# Mutating a helical minibinder against a DUF1795 domain protein

The target is a DUF1795 domain-containing protein from a Chloroflexota bacterium: MLTPKHYRIWAGVGFLLVSMMGSFSARFTPTPFASTYTPYPTYTFYPTYTLYPTYTPYPTATITPTPDTRITLPPPITDAQLETIVREWRVGSRYTHGTGIFTMADLPGWDRQQHGVVEEAYVVFNNLLLSSFVEVGVVEWAGGSSTSAARDWFDEKALAEIWSVYDSFKEVESTDTGDTLTLDYLLTFRQAPYKGEVYLHPMGEHIVMVTIVVPANSPRLLTLLHKLIVPTIVINDDFEGEAA

The starting binder is a 93-residue helical minibinder: MLENMEGLSRRERRRMRRRERRERRERRRRQGPTEEDLNEFRRLLERLFELAQRGGDDDDADEIDEVQDKLHRLIFRMGPAALKEIKKFFDRN

Here is the predicted structure of the unmutated complex.
């Protein structure tokens, strides 16, 4: 019989399996469809975490579904845990992908899995005790430096596939700086709530995609992981070799 | 020979070879996973689930890493078919 601790670990392993943003979804070459693609909810899930959208968000004792206790999230991340992550990151060595196509800062103490080829190279850092992961993908693509092309690329293939294992997902914010696009999500897996981020940086011949998922009770962890990882990613544009 | 095409620059040869590899992978993915791929993927999912039930202690760490590596490589090859299998696995459990 599974204990709540073992089930939590199993749920974390499940997130590892979906952390491959999919060699499939990352390989969509955007068709230059007009930007008439609306973020309108053709990809928006029903809000399955609310059987009723509670139109009265708490003027009353609204009926809230009882949380499913089959998955127990870790406690909210503490200042000490955040400080430990920063301390280890600060003294860590840089990670170089096995293909040589990119480098980035390491997350010492996190499990690391890499895969892919030069045309689409991926690494995942996961922490099962925190039920969290960071995936970095560097992918050849045809979309140039356009964030609207990156949005179309992500929406057409990646959105339905990246989050398909989750019970529900909902985009809650989209931030386009002109150079980069960040999409924020609320996710539910077996009734446990998570926060997700997809960061897209189109860079001409490549697009960088960073996916971060953390428990919803630990939003500071998401913010920290973004700050520690995203600015450290360097593509080797002059790389001529291939590694297995 | 890798430096063999004197009519093409080194960069052009790399782009052509990368394009060819990408096209082959996409063709394989559209054909769907082989029965061998499906059987191995399901076996690895079941093994990972079993290892997770043990709590992921140090005695199992190397095997957990190996199974995860194999799963990620299969997901890369199989594409969306792997996501479908993962969802079936979690829906069953």
């Amino acid at each position: 019989m599974l204990t709540p601790k073992h089930y939590r670990i199993w749920a974390g392993v499940g997130f590892l399996l979906v952390s491959m943003m999919g060699s499939f979804s990352a390989r969509f070459t955007p068709t230059p469809f007009a930007s008439t693609y609306t973020p309108y909810p053709t990809y928006t899930f029903y809000p399955t975490y609310t059987l009723y959208p509670t139109y009265t968000p708490y003027p009353t004792a609204t009926i809230t579904p009882t949380p499913d206790t089959r998955i127990t999230l870790p406690p909210p991340i503490t200042d000490a845990q955040l400080e430990t992550i920063v301390r280890e990151w600060r003294v860590g060595s840089r990670y170089t992908h096995g293909t040589g196509i990119f480098t980035m800062a390491d997350l010492p103490g996190w499990d690391r899995q890499q895969h892919g080829v030069v045309e689409e190279a991926y690494v995942v850092f996961n922490n099962l005790l925190l039920s969290s992961f960071v995936e970095v993908g560097v992918v050849e693509w045809a979309g140039g430096s356009s964030t609207s092309a990156a949005r179309d690329w992500f929406d057409e293939k990646a959105l339905a596939e990246i989050w398909s294992v989750y019970d529900s997902f909902k985009e809650v914010e989209s931030t386009d700086t002109g150079d980069t696009l960040t999409l924020d999500y609320l996710l539910t897996f077996r009734q446990a709530p998570y926060k997700g981020e997809v960061y897209l940086h189109p860079m001409g011949e490549h697009i960088v995609m960073v996916t971060i998922v953390v428990p919803a009770n630990s939003p500071r962890l998401l913010t920290l992981l973004h700050k520690l990882i995203v600015p450290t990613i360097v593509i080797n544009d002059d790389f001529e070799g291939e590694a297995a | 020979m890798l430096e063999n095409m004197e009519g093409l620059s080194r960069r052009e040869r790399r782009r052509m070879r990368r394009r060819e590899r990408r096209e082959r992978r996409e063709r394989r993915r559209r054909q769907g996973p082989t029965e061998e791929d499906l059987n191995e993927f399901r076996r690895l999912l079941e093994r990972l689930f079993e290892l997770a039930q043990r709590g992921g202690d140090d005695d199992d760490a190397d095997e957990i890493d190996e199974v995860q590596d194999k799963l990620h490589r299969l997901i890369f090859r199989m594409g969306p078919a792997a996501l479908k299998e993962i969802k079936k696995f979690f829906d069953r459990n």

The site has an acidic part and a largely nonpolar part. Arginines on binder helix 1 face the target's Glu119, Glu120, Glu140, Glu205 and acidic C-terminal tail. Binder helices 2 to 4 meet the target's helical stretch from Trp10 to Met20, its segment from His115 to Tyr122, and a patch around Val165 and Phe189. All structures and outcomes here are computed predictions, not assay results.

## 1. Phe49Leu

Relative to the starting design, Phe49Leu makes a predicted binder of about equal strength. Phe49, on binder helix 2, has no consistent contact, and leucine only grazes the target's Val13. The pose shifts and binder Leu83 reaches target Met21, but there seems to be little at position 49 to gain or lose. The starting design remains the running best.

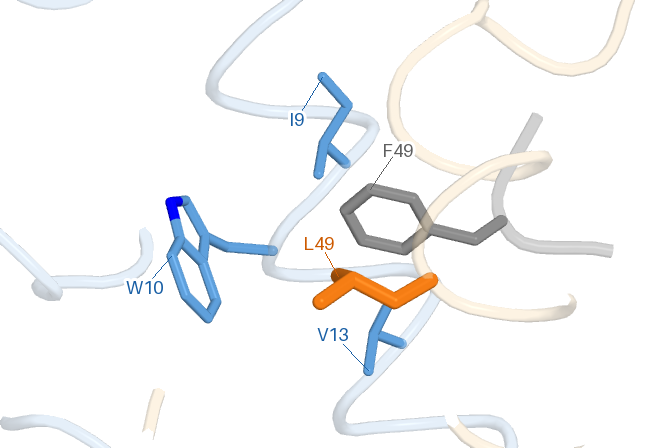
Phe49Leu near target Ile9, Trp10 and Val13, with the old side chain in gray, the new in orange and target residues in blue. These views use one predicted model apiece and draw its polar contacts as dashes; a bond that most other predictions lack is treated as absent in the text.

## 2. Ala52Gly + Asp65Arg + Ile75Arg

If we introduce Ala52Gly + Asp65Arg + Ile75Arg, the model shows tighter binding. On binder helix 3, Asp65 only brushes the target's Gln113, whereas Arg65 forms a salt bridge with target Asp111 and a hydrogen bond to the backbone of Arg112. Arg75 keeps isoleucine's packing against target Met20, adds Phe24, and hydrogen-bonds to Ser23 and the Met20 backbone. Arginine plausibly suits this spot because its stem can pack while its tip donates hydrogen bonds.

On helix 2, Gly52 gives up most of alanine's contact with target Trp10 and Val13. The pose shifts, and helix 4 gains packing on target Leu17, Val18 and Met21. No single mutation can be credited, and all three enter the running best.

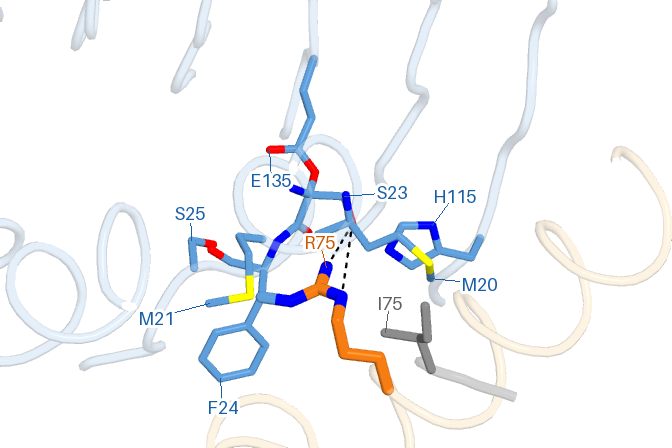
Ile75Arg beside target Met20, Met21, Ser23 and Phe24.

## 3. Arg14Leu + Arg25Leu

Arg14Leu + Arg25Leu is expected to weaken binding greatly, and the variant cannot be placed reliably on the target. In the running best, these helix 1 arginines form salt bridges, Arg14 with target Glu242 and Arg25 with target Glu119 and Glu120. Leucine offers those carboxylates neither charge nor hydrogen bonds, which probably explains the loss. The pair is discarded.

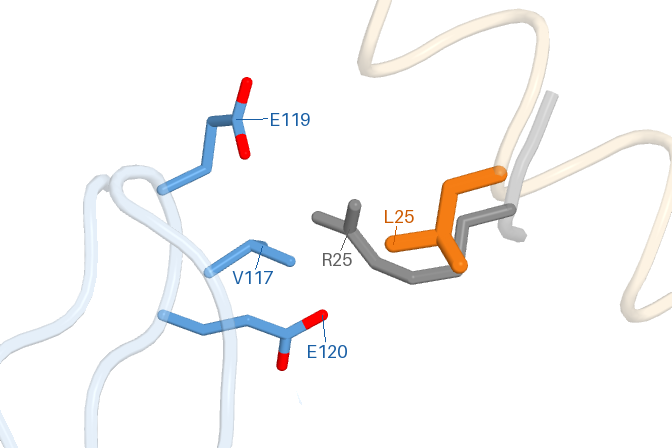
Arg25Leu laid onto the earlier pose, near target Val117, Glu119 and Glu120.

## 4. Phe49Tyr + Asp69Asn + Phe89Leu

Relative to the running best, Phe49Tyr + Asp69Asn + Phe89Leu makes a far poorer predicted binder, with no dependable pose. Before mutation, binder Phe49 rests on target Trp10, Phe89 rests on target Leu17, and Asp69 skims target Gln113. Adding a hydroxyl at one nonpolar contact and shrinking another could loosen the packing, but the cause cannot be isolated. None is kept.

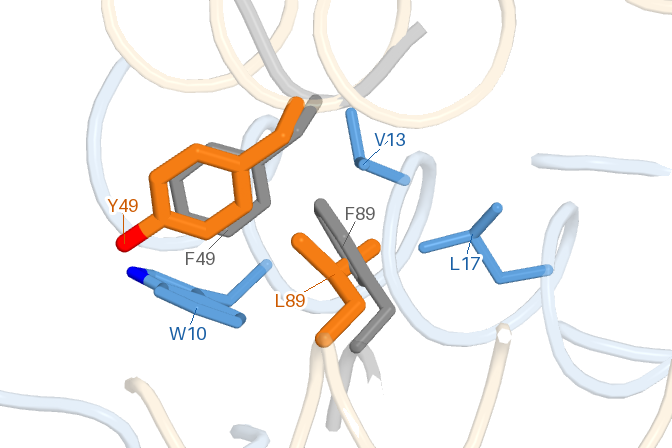
Phe49Tyr and Phe89Leu laid onto the earlier pose, near target Trp10, Val13 and Leu17.

## 5. Arg14Pro + Arg15Lys + Glu26Asp

With Arg14Pro + Arg15Lys + Glu26Asp, computed binding is much looser and the pose becomes uncertain. Proline removes the charge that pairs binder Arg14 with target Glu242, and it may also kink helix 1. The other mutations conserve charge: position 15 stays positive where it paired with target Glu205, and position 26 stays negative where it lay near target Glu120. Proline is the likeliest cause, though it is not tested alone. The running best stands.

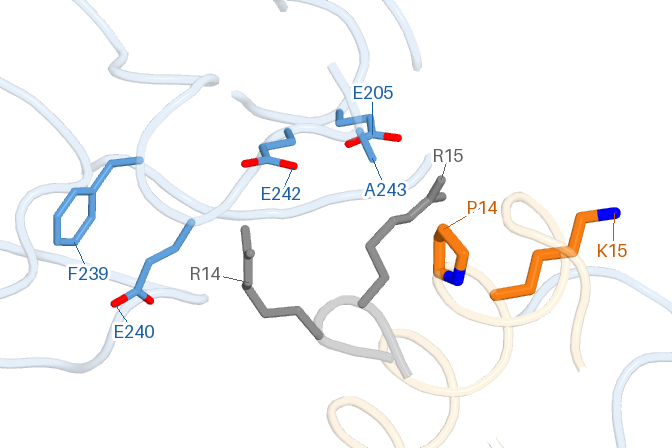
Arg14Pro and Arg15Lys laid onto the earlier pose, near target Glu205, Glu240 and Glu242.

## 6. Arg18Ile

The prediction is that Arg18Ile weakens binding. Binder Arg18 lies against target Val118 and Glu119 and forms a salt bridge with Glu140. Isoleucine preserves the packing but loses the bridge. As the pose shifts, binder Arg11 gains a bridge to target Glu205, while binder Arg29 loses one to target Glu120. Nonpolar bulk apparently does only part of the job here, and Arg18 stays.

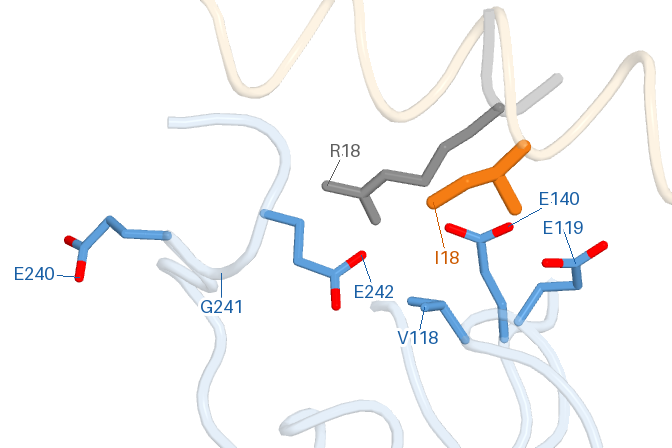
Arg18Ile beside target Val118, Glu119 and Glu140.

## 7. Arg15Phe + Arg22Lys

Relative to the running best, Arg15Phe + Arg22Lys makes a poorer binder in the model. Phe15 finds no lasting partner in place of arginine's salt bridge with target Glu205. Lys22 remains positive but only just reaches target Glu140, with which Arg22 formed a bridge. Lysine's shorter reach may matter, although the two losses cannot be separated and the shifted pose also gives up contacts from the other helices. Neither mutation is retained.

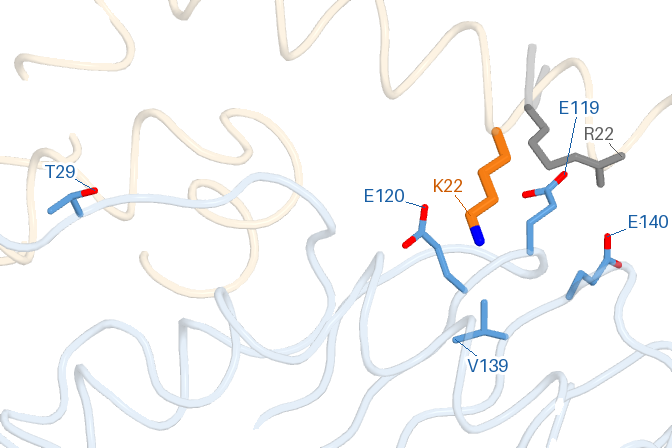
Arg22Lys near target Glu119, Glu120 and Glu140.

## 8. Glu26Arg + Asn93Ser

If we introduce Glu26Arg + Asn93Ser, predicted binding falls sharply and no trustworthy pose emerges. Binder Glu26 sits near the like-charged target Glu120, so reversing its charge might seem helpful. The terminal Asn93 makes a backbone hydrogen bond to target Arg190, which serine could in principle keep. These contacts do not explain the result, and both mutations are dropped.

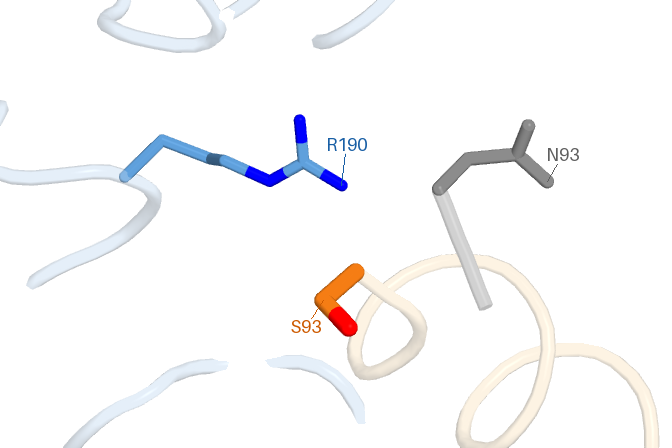
Asn93Ser laid onto the earlier pose, beside target Arg190.

## 9. Arg15Gly + Arg21Lys

Arg15Gly + Arg21Lys is predicted to weaken binding severely, leaving the placement unresolved. Glycine removes the side chain that pairs with target Glu205 and tends to destabilize helices. Lysine keeps the charge of binder Arg21 but may not reproduce its salt bridge with target Glu119. Either could contribute, and the running best is unchanged.

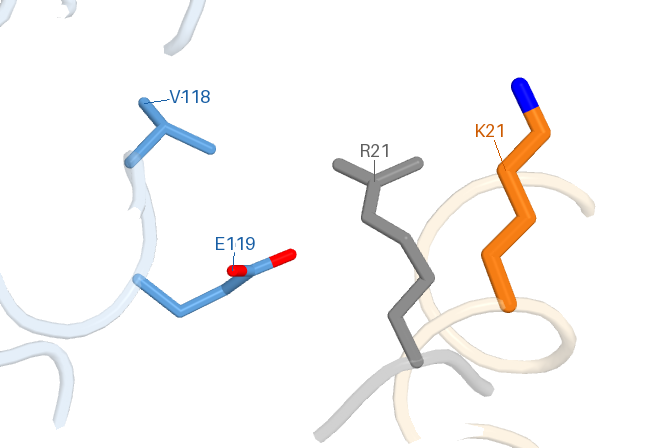
Arg21Lys laid onto the earlier pose, near target Val118 and Glu119.

## 10. Glu23Thr

Relative to the running best, Glu23Thr makes a poorer predicted binder. Neither residue holds a contact with the target, so the effect is presumably indirect. Threonine is β-branched and less suited to a helix, which may disturb helix 1. In the shifted pose, binder Arg22 loses its salt bridge with target Glu140, although binder Arg21 gains one with target Glu242. Glu23 is kept.

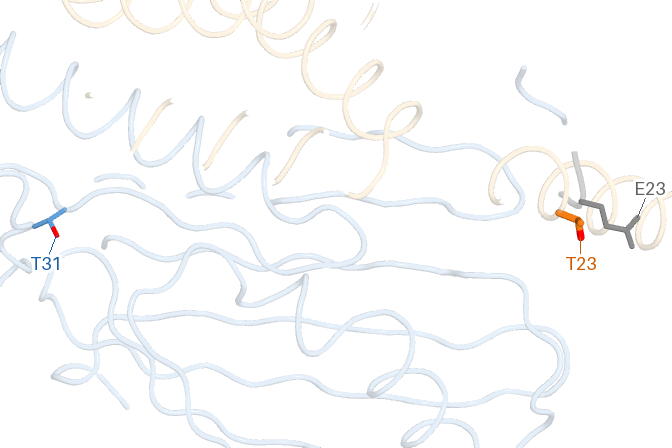
Glu23Thr with target Thr31.

## 11. Leu83Met

With Leu83Met, the model shows tighter binding. Leu83, on binder helix 4, packs against target Met21, Phe24 and Glu161, while methionine only lightly touches target Glu161, Ser164 and Val165. The pose shifts and sheds further contacts, including that of binder Phe49 with target Trp10. The flexible methionine may let the helices settle differently, but the contacts do not account for the gain. Met83 joins the running best.

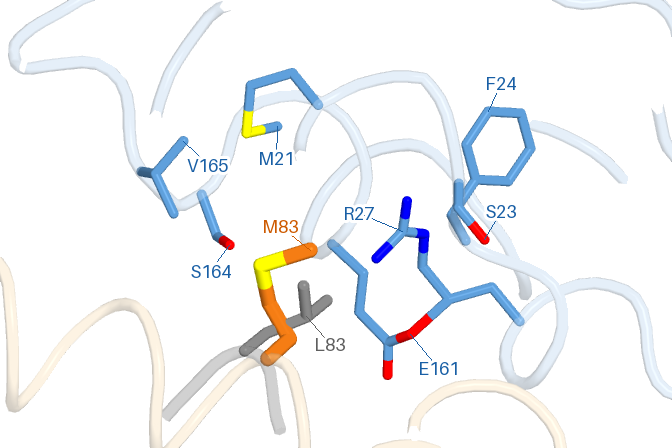
Leu83Met among target Met21, Phe24, Glu161, Ser164 and Val165.

## 12. Phe90Arg

Phe90Arg is expected to weaken binding drastically, and the variant has no reliable pose. Binder Phe90, on helix 4, packs against target Val165 and Phe189 and makes a backbone hydrogen bond to Arg190. Arginine would bring a charge into this nonpolar patch, close to the target's own positive Arg190. Since the mutation is made alone, it points to Phe90 as an anchor, and the phenylalanine stays.

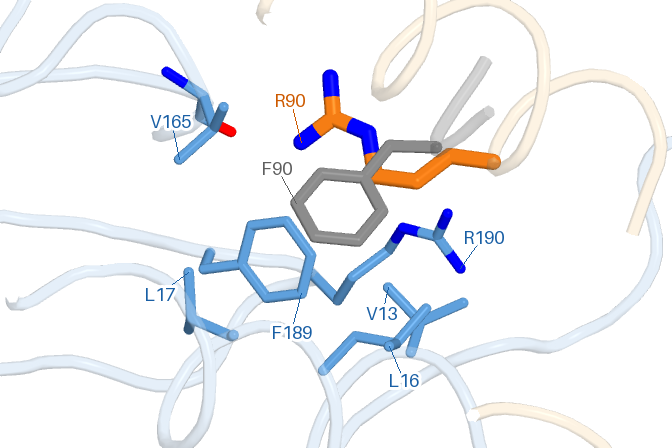
Phe90Arg laid onto the earlier pose, near target Leu17, Val165, Phe189 and Arg190.

## 13. Asp69Gln + His72Leu

Relative to the running best, Asp69Gln + His72Leu makes a better predicted binder. On binder helix 3, the longer, neutral Gln69 packs against target Gln113, which aspartate scarcely reached. Leu72 keeps histidine's contacts with target Gln113 and His115 but not Val124. The pose shifts, and binder Arg65 regains its hydrogen bond to the backbone of target Arg112. A closer fit along this target strand is a reasonable inference, with the credit undivided. Both mutations are carried forward.

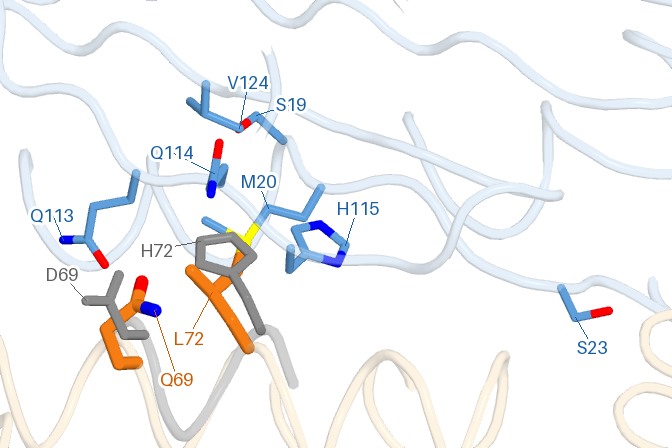
His72Leu and Asp69Gln beside target Gln113, His115 and Val124.

## 14. Leu48Lys + Arg75Leu

If we introduce Leu48Lys + Arg75Leu, computed binding is far looser and the pose is in doubt. Leucine cannot make the hydrogen bond from binder Arg75 to the backbone of target Met20. Yet the starting design held a pose with isoleucine there, so that loss may not be the whole cause. Binder Leu48 has no persistent target contact by now, but a charge there could disturb packing between the binder's helices. Neither is adopted.

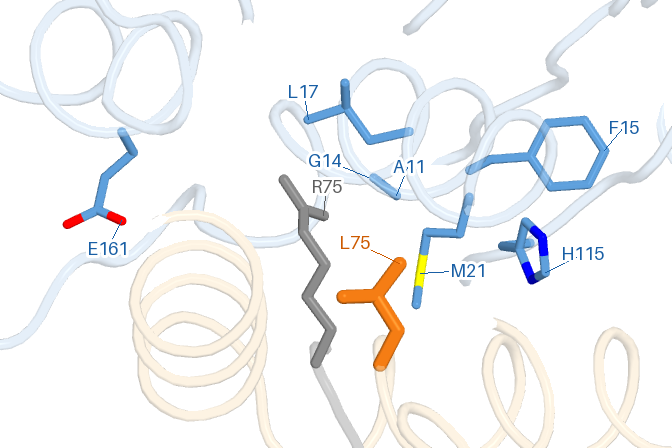
Arg75Leu near target Leu17, Met21, His115 and Glu161.

## 15. Phe76Tyr

The prediction is that Phe76Tyr weakens binding greatly. Phe76, on binder helix 3, nestles against target His115, Gly116, Val117, Glu120 and Tyr122. Tyrosine loses His115 and Tyr122, suggesting that the pocket cannot accommodate its hydroxyl. The pose shifts, and new salt bridges from binder Arg14 to target Glu240 and binder Lys87 to target Asp167 do not compensate. Phe76 is retained.

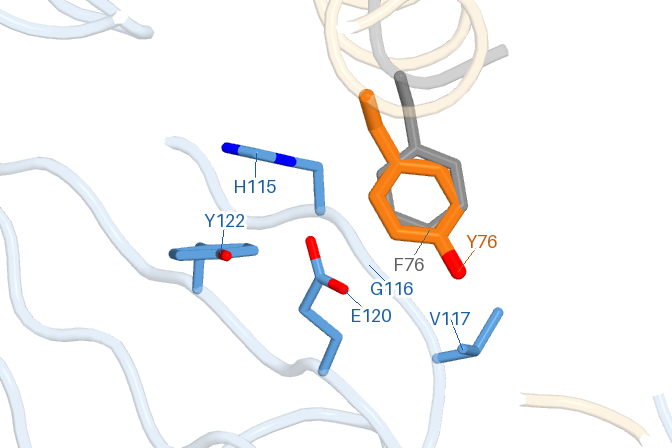
Phe76Tyr against target His115, Gly116, Val117, Glu120 and Tyr122.

## The final design

The overall best is variant 13, which carries Ala52Gly + Asp65Arg + Asp69Gln + His72Leu + Ile75Arg + Leu83Met. It is predicted to bind far better than the starting design, and its interface is modelled with confidence.

Its sequence is: MLENMEGLSRRERRRMRRRERRERRERRRRQGPTEEDLNEFRRLLERLFELGQRGGDDDDADEIREVQQKLLRLRFRMGPAAMKEIKKFFDRN

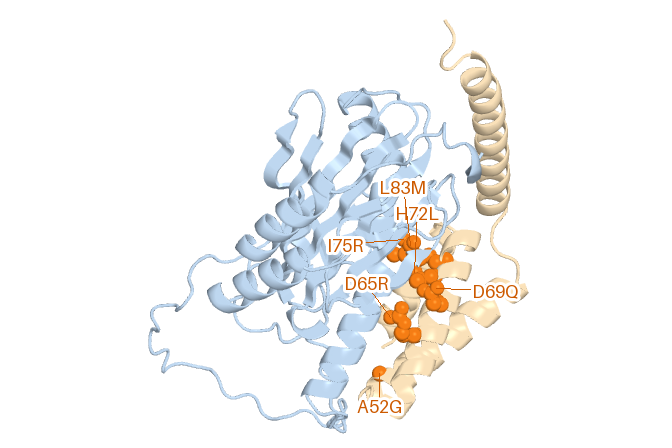
The final complex, with the target in pale blue, the binder in pale orange and side chains that differ from the start as orange spheres.

## What this target wants

The predictions favor arginines along binder helix 1, facing the target's acidic surface. Arg18, paired with target Glu140 and Asp238, has the most direct support. Binder Arg11, Arg15, Arg21, Arg25 and Arg29 also form salt bridges, and Arg14 hydrogen-bonds to the backbone of target Asp238.

They also favor phenylalanine at binder position 76, against target His115 and Tyr122, and at position 90, against target Phe189. Between these anchors, binder Ile86 covers target Leu17 and Val165, and methionine is preferred to leucine at 83. On helix 3, the favored combination is Arg65 reaching target Asp111, uncharged Gln69 and Leu72 along target Gln113, and Arg75 at target Met20, though each arrived with other mutations.

The predictions argue against replacing the helix 1 arginines that contact the target, adding a hydroxyl at position 76, or placing arginine at position 90. Proline, glycine and threonine in helix 1 also appear only in poorer variants, even at position 23, which has no steady contact with the target.